Researcher: The target is a YhcH/YjgK/YiaL family protein from Spirochaetales: MIHDKLANLMYYAPILEHIDQINEVLATPYEVGTYQIGRLSFEVAEYVPSSFSGVFKAHDWATTLVIMLEGSELFALTYAERSKGAPKDDGGWITVEDSPIQTVVTAKEGMFTAFMPHEPYALGIAKENSLSRVKRIIILLEPSYNALQM

The starting design is a 72-residue minibinder: SDREAARRLEALPPSARRLILVVAWQIKQRLGDKLADNAGTPVTLVADGESHRYSLAELVHLADRYGDELRQ

The two are predicted to dock like this:
Amino acid sequence: MIHDKLANLMYYAPILEHIDQINEVLATPYEVGTYQIGRLSFEVAEYVPSSFSGVFKAHDWATTLVIMLEGSELFALTYAERSKGAPKDDGGWITVEDSPIQTVVTAKEGMFTAFMPHEPYALGIAKENSLSRVKRIIILLEPSYNALQM
Amino acid sequence: SDREAARRLEALPPSARRLILVVAWQIKQRLGDKLADNAGTPVTLVADGESHRYSLAELVHLADRYGDELRQ
């Protein structure tokens, strides 16, 4: 998974779709909710992280960009090969269960994480002994190179 | 360099190699003709709890050289 300083986000323009629109979204203080602005679908959520549920999600064609606006939590990743043959819904979401955690990252303010298509991840995992609320934005980056290359 | 990137990848555990190669392959698919103008652009990855830094050119090279490992 890509995991870098938010200050470096613009360097990723060649490989992350809609970078200019992402910066506009990040500059605006959205309330909790689900939004569609231009080509970006995004969700702003506030919650207390919980124990790992045992479920990983991957997207079949979209990149998932995750940024902590307030607080920190853990993200977990499982083996990419576990997404092969796993159940897929009509929206392109792949569900992976009964798989071990391969990597854990601490997601904190000032960082961004990008999960490429077919990287099965879990979010919202509580740090040890944490009861703190977090605020998080998730941006779904649809492939646009076919539509924009005309 | 491409040689140094290949040596570093080969020194990694198989699971970390696969994580890096999944990202490298996705990056190759997105770049297309844009590689020439962006060859030196750095990418920071996390694999197996460690941070790894590659250029876009190095990641495309790894995808080309080791891409068959993703077919297993």
């Amino acid at each position: 998974m890509i995991h870098d300083k938010l200050a470096n986000l613009m360097y990723y323009a060649p490989i992350l779709e809609h970078i200019d629109q992402i910066n506009e979204v990040l500059a605006t203080p959205y309330e909790v909710g689900t939004y569609q602005i231009g080509r970006l679908s995004f969700e702003v959520a506030e919650y207390v992280p919980s124990s790992f549920s045992g479920v990983f999600k991957a997207h079949d064609w979209a990149t998932t960009l995750v940024i902590m606006l307030e607080g920190s939590e853990l993200f977990a990743l499982t083996y990419a090969e576990r997404s092969k043959g796993a159940p897929k819904d009509d929206g392109g979401w792949i569900t992976v269960e009964d798989s071990p955690i391969q990597t854990v990252v601490t997601a904190k303010e000032g960082m961004f994480t990008a999960f490429m298509p077919h990287e099965p991840y879990a979010l919202g995992i509580a740090k040890e002994n944490s009861l703190s609320r977090v605020k998080r934005i998730i941006i779904l980056l649809e492939p646009s190179y076919n539509a924009l290359q005309m | 360099s491409d040689r140094e990137a290949a040596r570093r990848l080969e020194a990694l555990p198989p699971s970390a190699r696969r994580l890096i190669l999944v990202v490298a392959w996705q990056i190759k698919q997105r770049l297309g003709d844009k590689l020439a103008d962006n060859a030196g652009t750095p990418v920071t990855l996390v694999a197996d709890g460690e941070s790894h830094r590659y250029s876009l050119a190095e990641l495309v090279h790894l995808a080309d050289r080791y891409g068959d490992e993703l077919r297993q």

Where do they meet?

Modeller: The binder's strand pairs with target M1 and H3, while its second helix lies across target I2, I15, M116 and P117. All structures and outcomes here are computed, not measured.

Researcher: Binder V23, on that helix, rests against target I2 and M116. Would V23N make a stronger or weaker candidate?

Modeller: Stronger, the prediction says, so it becomes the running best. Asparagine hydrogen-bonds to target E119 and the M1 backbone, probably satisfying polar groups that valine cannot.

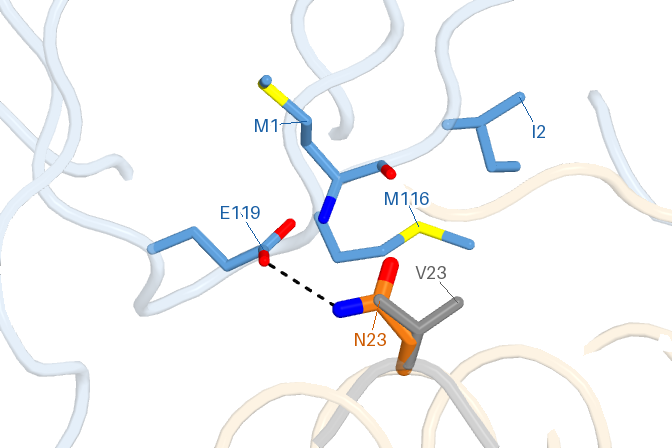
V23N, with the old side chain gray, the new one orange, and target M1, I2, M116 and E119 blue. In every panel, a dashed line is a polar contact in that particular model; the description keeps to bonds found in a majority of the models.

Researcher: One helical turn away, binder L19 touches target L77. What happens with L19F?

Modeller: Predicted binding deteriorates sharply, so leucine stays. Phenylalanine reaches target L77 and Q102, but binder S15 loses its hydrogen bond to Q102. The large nonpolar ring may fit poorly here.

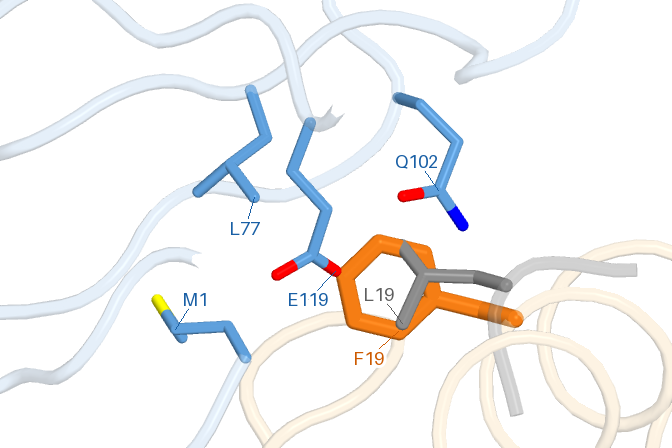
L19F beside target M1, L77, Q102 and E119.

Researcher: Binder R30, in helix 2, touches target I15 and P117, forms a salt bridge with E17 and hydrogen-bonds to T63. Binder loop residue N38 meets target P14. Does R30Y+N38I tighten or loosen the modelled complex?

Modeller: It loosens it greatly and is dropped. No reliable arrangement emerges. Losing arginine's salt bridge is a plausible cause, but the two changes cannot be separated.

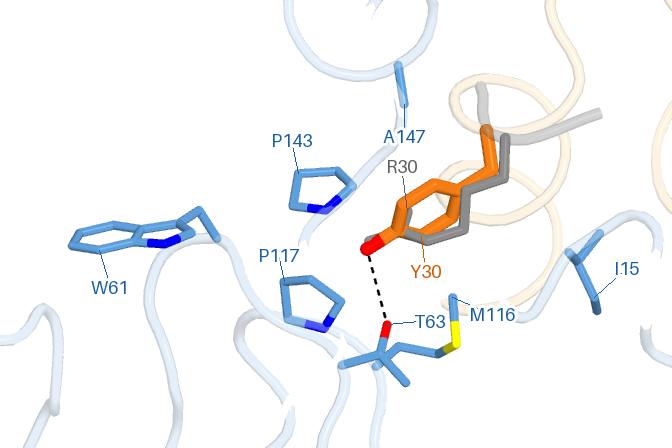
R30Y with target residues including I15, T63, M116 and P117.

Researcher: Binder Q26, in helix 2, lies against target M116 and P117, and the strand's L45 against target I2. True or false: Q26Y+L45Y alters binding very little.

Modeller: False; predicted binding is far worse, and the pair is discarded. The binder's placement becomes uncertain. Either tyrosine might crowd the interface.

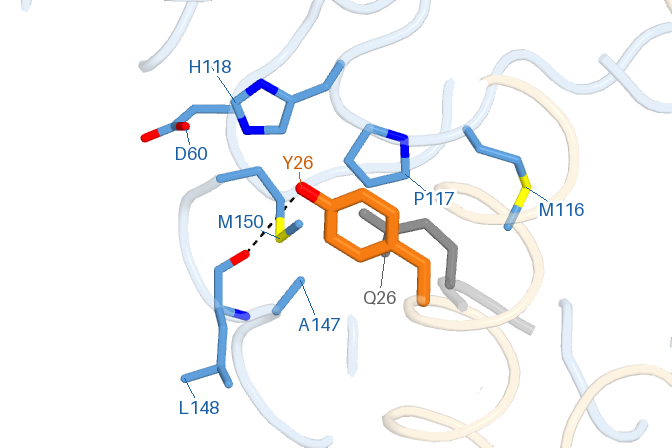
Q26Y with target residues including M116, P117 and H118.

Researcher: The binder's terminal Q72 makes a backbone hydrogen bond to target K84. Would Q72F be a stronger or weaker candidate?

Modeller: Neither; it is predicted to be equivalent, and glutamine stays. Phenylalanine finds no lasting contact, suggesting that this end contributes little.

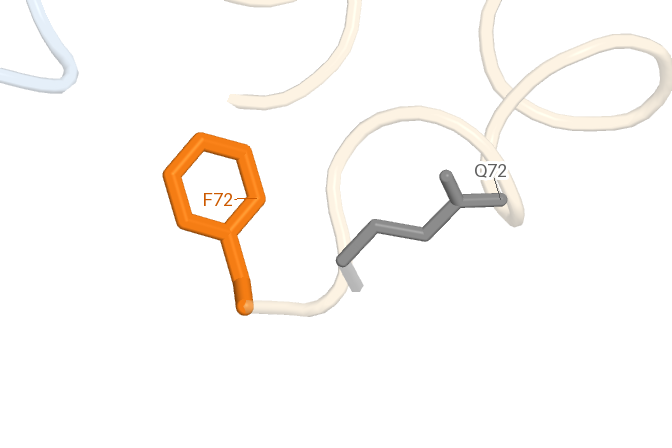
Q72F, with the old binder laid onto the new pose and no target residue near enough to draw.

Researcher: Binder T44, on the strand, makes backbone hydrogen bonds to target H3 and Y12. Binder L56, in helix 3, touches target I15. What does T44S+L56V do?

Modeller: Predicted binding stays level, so neither is kept. Serine retains those bonds, adds another to the H3 backbone and touches target D4, while valine only grazes I15. Small gains and losses may cancel.

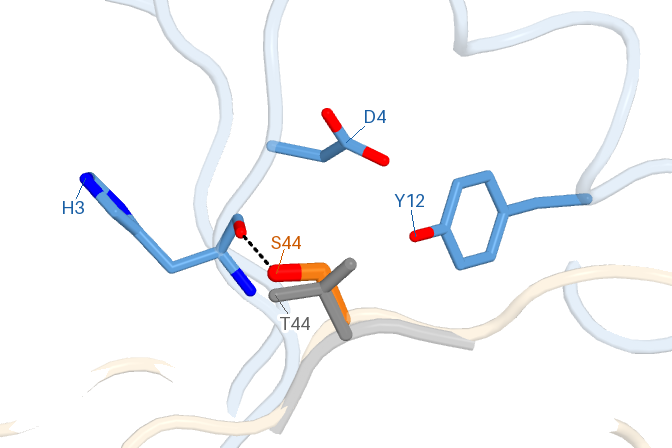
T44S beside target H3, D4 and Y12.

Researcher: From that same threonine, bonded to H3 and Y12, does T44H tighten or loosen the complex?

Modeller: It tightens the modelled complex and joins V23N in the running best. Histidine keeps the backbone bonds and leans on target D4. Serine also reaches D4, so that contact alone does not explain the gain.

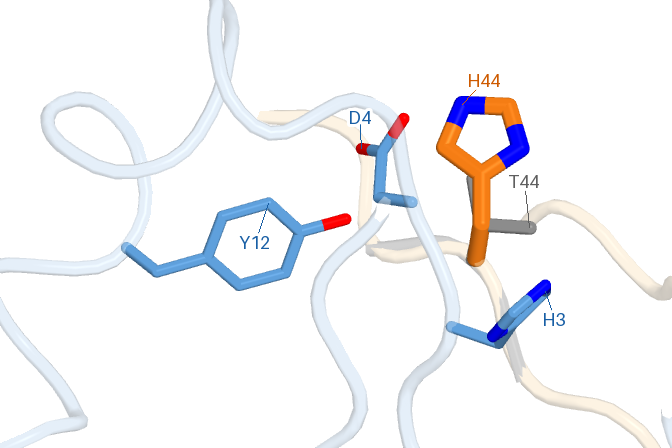
T44H beside target H3, D4 and Y12.

Researcher: Binder Q26 still contacts target M116 and P117, while the strand's A47 just brushes target T103. True or false: Q26R+A47I makes little difference.

Modeller: False; computed binding falls steeply, and both are left out. There is no dependable structure to interpret. Added bulk at either position, or the new charge, could be responsible.

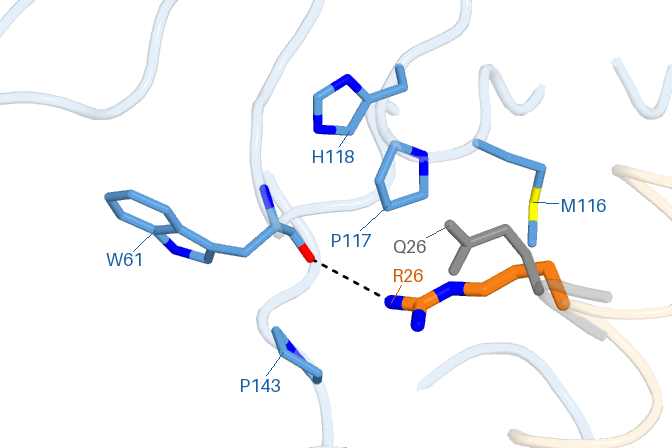
Q26R with target residues including W61, M116 and P117.

Researcher: Binder L19 now touches target L77 and E119, and binder H44 meets target H3, D4 and Y12. Is L19Q+H44L a stronger or weaker candidate?

Modeller: Neither, by prediction, so the running best stands. Glutamine hydrogen-bonds to target Q102, and leucine preserves histidine's contacts. Both positions seem tolerant, although opposing effects could be hidden.

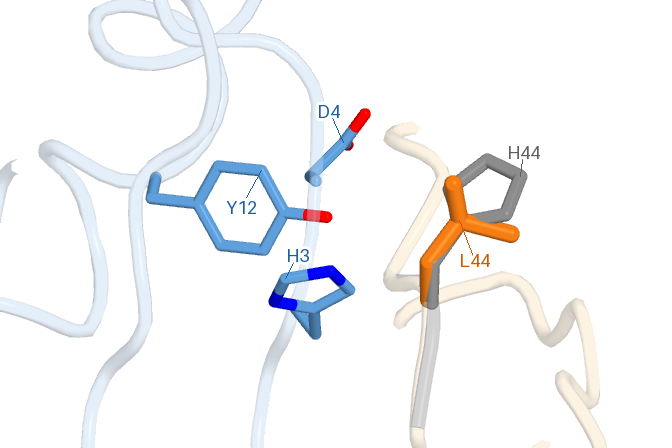
H44L beside target H3, D4 and Y12.

Researcher: Binder P42, on the strand, has only a glancing contact with target Y12. What happens with P42Y?

Modeller: Binding is expected to deteriorate, so proline remains. Tyrosine hardly reaches Y12 either, and binder V43 loses contact with target I2. Proline's rigidity may help position the strand.

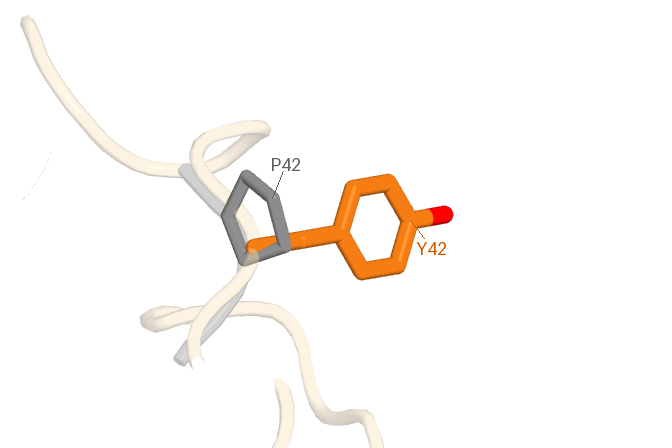
P42Y, with no target residue near enough to draw.

Researcher: Binder H44 rests on target D4, with backbone bonds to H3 and Y12. Does H44Q tighten or loosen things?

Modeller: Neither; modelled binding is about the same, and histidine stays. Glutamine makes the same contacts. Since histidine, glutamine and leucine all serve, reach beyond that of threonine or serine may matter more than specific chemistry.

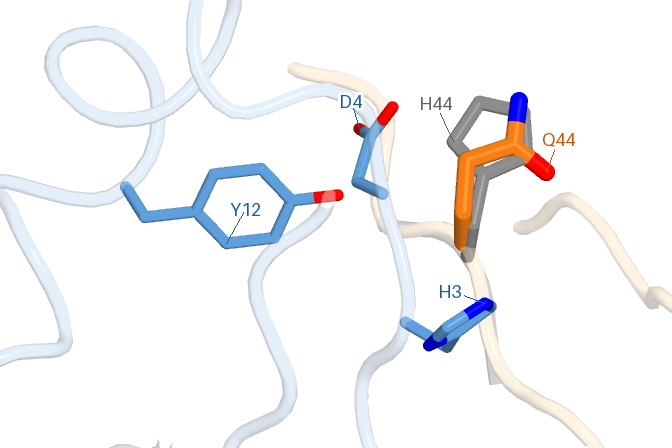
H44Q beside target H3, D4 and Y12.

Researcher: Binder L19 sits against target L77 and E119. True or false: with T44H present, L19F alters binding very little.

Modeller: False; predicted binding deteriorates, and the change is again rejected. The ring touches target L77 and Q102, while binder S15 slips off target Y79. Its bulk may displace the helix.

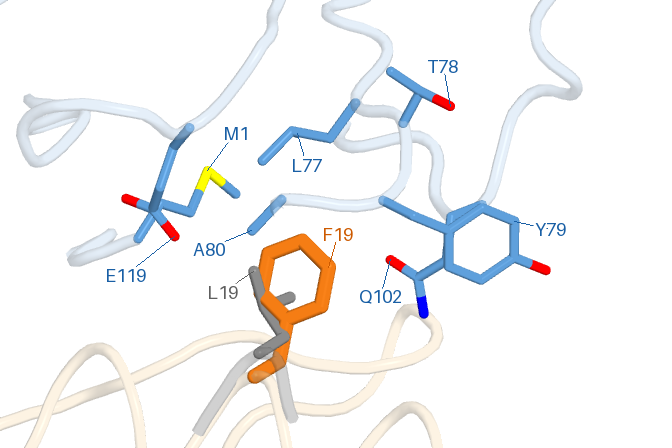
L19F with target residues including L77, Y79, Q102 and E119.

Researcher: Binder N23 hydrogen-bonds to target E119 and the M1 backbone. Would N23D be stronger or weaker?

Modeller: Weaker in the prediction, so asparagine is retained. Aspartate keeps the M1 bond but puts a negative charge beside E119, probably replacing a hydrogen bond with repulsion.

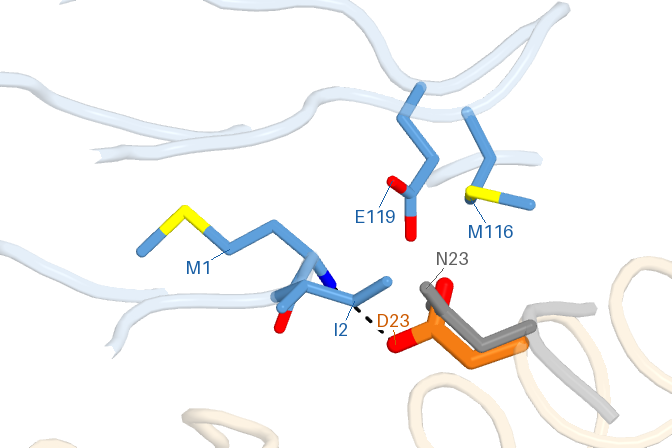
N23D beside target M1, I2, M116 and E119.

Researcher: In helix 2, binder R18 forms a salt bridge with target E81, and binder Q26 touches target M116 and P117. What happens with R18L+Q26H?

Modeller: Predicted binding improves, and both enter the running best. Leucine gives up the salt bridge and nestles against target A80 and E81. Histidine keeps glutamine's contacts, adds target Y145, A147 and M150, and hydrogen-bonds to Y145. Binder V22 also reaches M150. Engaging the target's C-terminal stretch may explain the gain, but neither change can be credited alone.

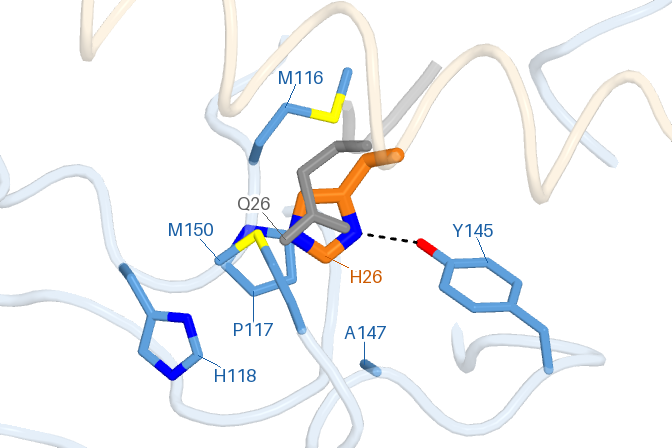
Q26H with target residues including M116, P117, Y145, A147 and M150.

Researcher: Binder V43, on the strand, contacts target I2 and Y12. Does V43L tighten or loosen the complex?

Modeller: It loosens the modelled complex, so valine stays. Leucine keeps Y12 but loses I2, and binder L56 parts from target I15. Compact, beta-branched valine probably suits this strand position better.

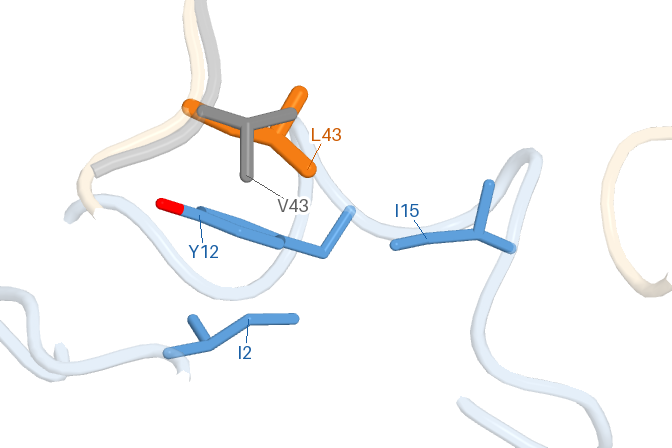
V43L beside target I2, Y12 and I15.

Researcher: Binder L19 now lies against target E119. True or false: L19H makes little difference.

Modeller: True for predicted binding, so leucine remains. Histidine touches target L77 and A80 and hydrogen-bonds to Q102, E119 and the backbones of T78 and A80, while binder S15 loses its bond to Q102. The new bonds may only repay that loss and the cost of shedding water.

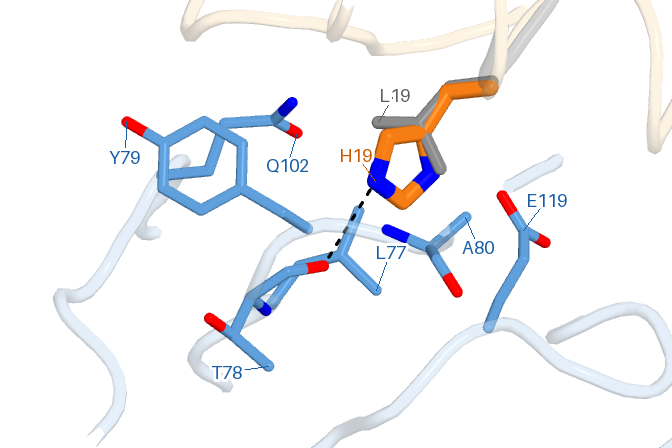
L19H with target residues including L77, T78, A80, Q102 and E119.

Researcher: Which design comes out best overall?

Modeller: The one carrying R18L+V23N+Q26H+T44H, predicted to bind far better than the start, with a confidently modelled interface: SDREAARRLEALPPSARLLILVNAWHIKQRLGDKLADNAGTPVHLVADGESHRYSLAELVHLADRYGDELRQ

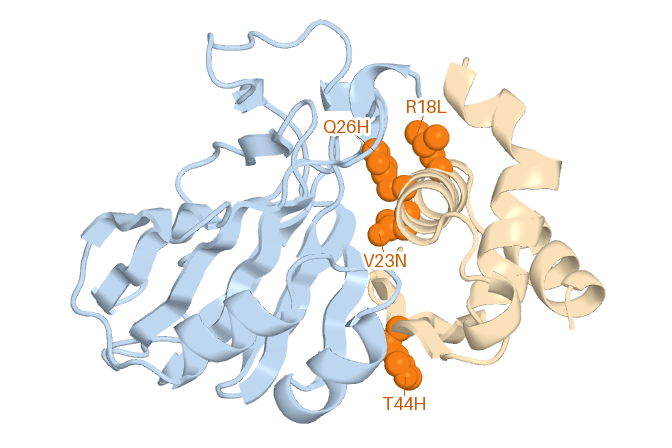
The whole final complex, with the target pale blue, the binder pale orange and side chains that differ from the start as orange spheres.

Researcher: What does this target want from a binder?

Modeller: The predictions favor a strand paired with target M1 and H3 through the backbones of binder positions 46 and 44. That strand does best with proline at 42, compact valine at 43, and a longer side chain such as histidine or glutamine at 44.

On the binder's helix, they favor a neutral hydrogen-bond donor at 23, facing target E119. Leucine at 18 and histidine at 26 are favored as a pair, meeting target A80 and the stretch around Y145 respectively. Binder R30, paired with target E17, seems worth preserving, while position 19 accepts leucine, histidine and apparently glutamine.

They argue against negative charge at binder position 23, phenylalanine at 19, tyrosine at 42 and leucine at 43. R30Y+N38I, Q26Y+L45Y and Q26R+A47I are also best avoided, though which member of each pair does the harm is unresolved.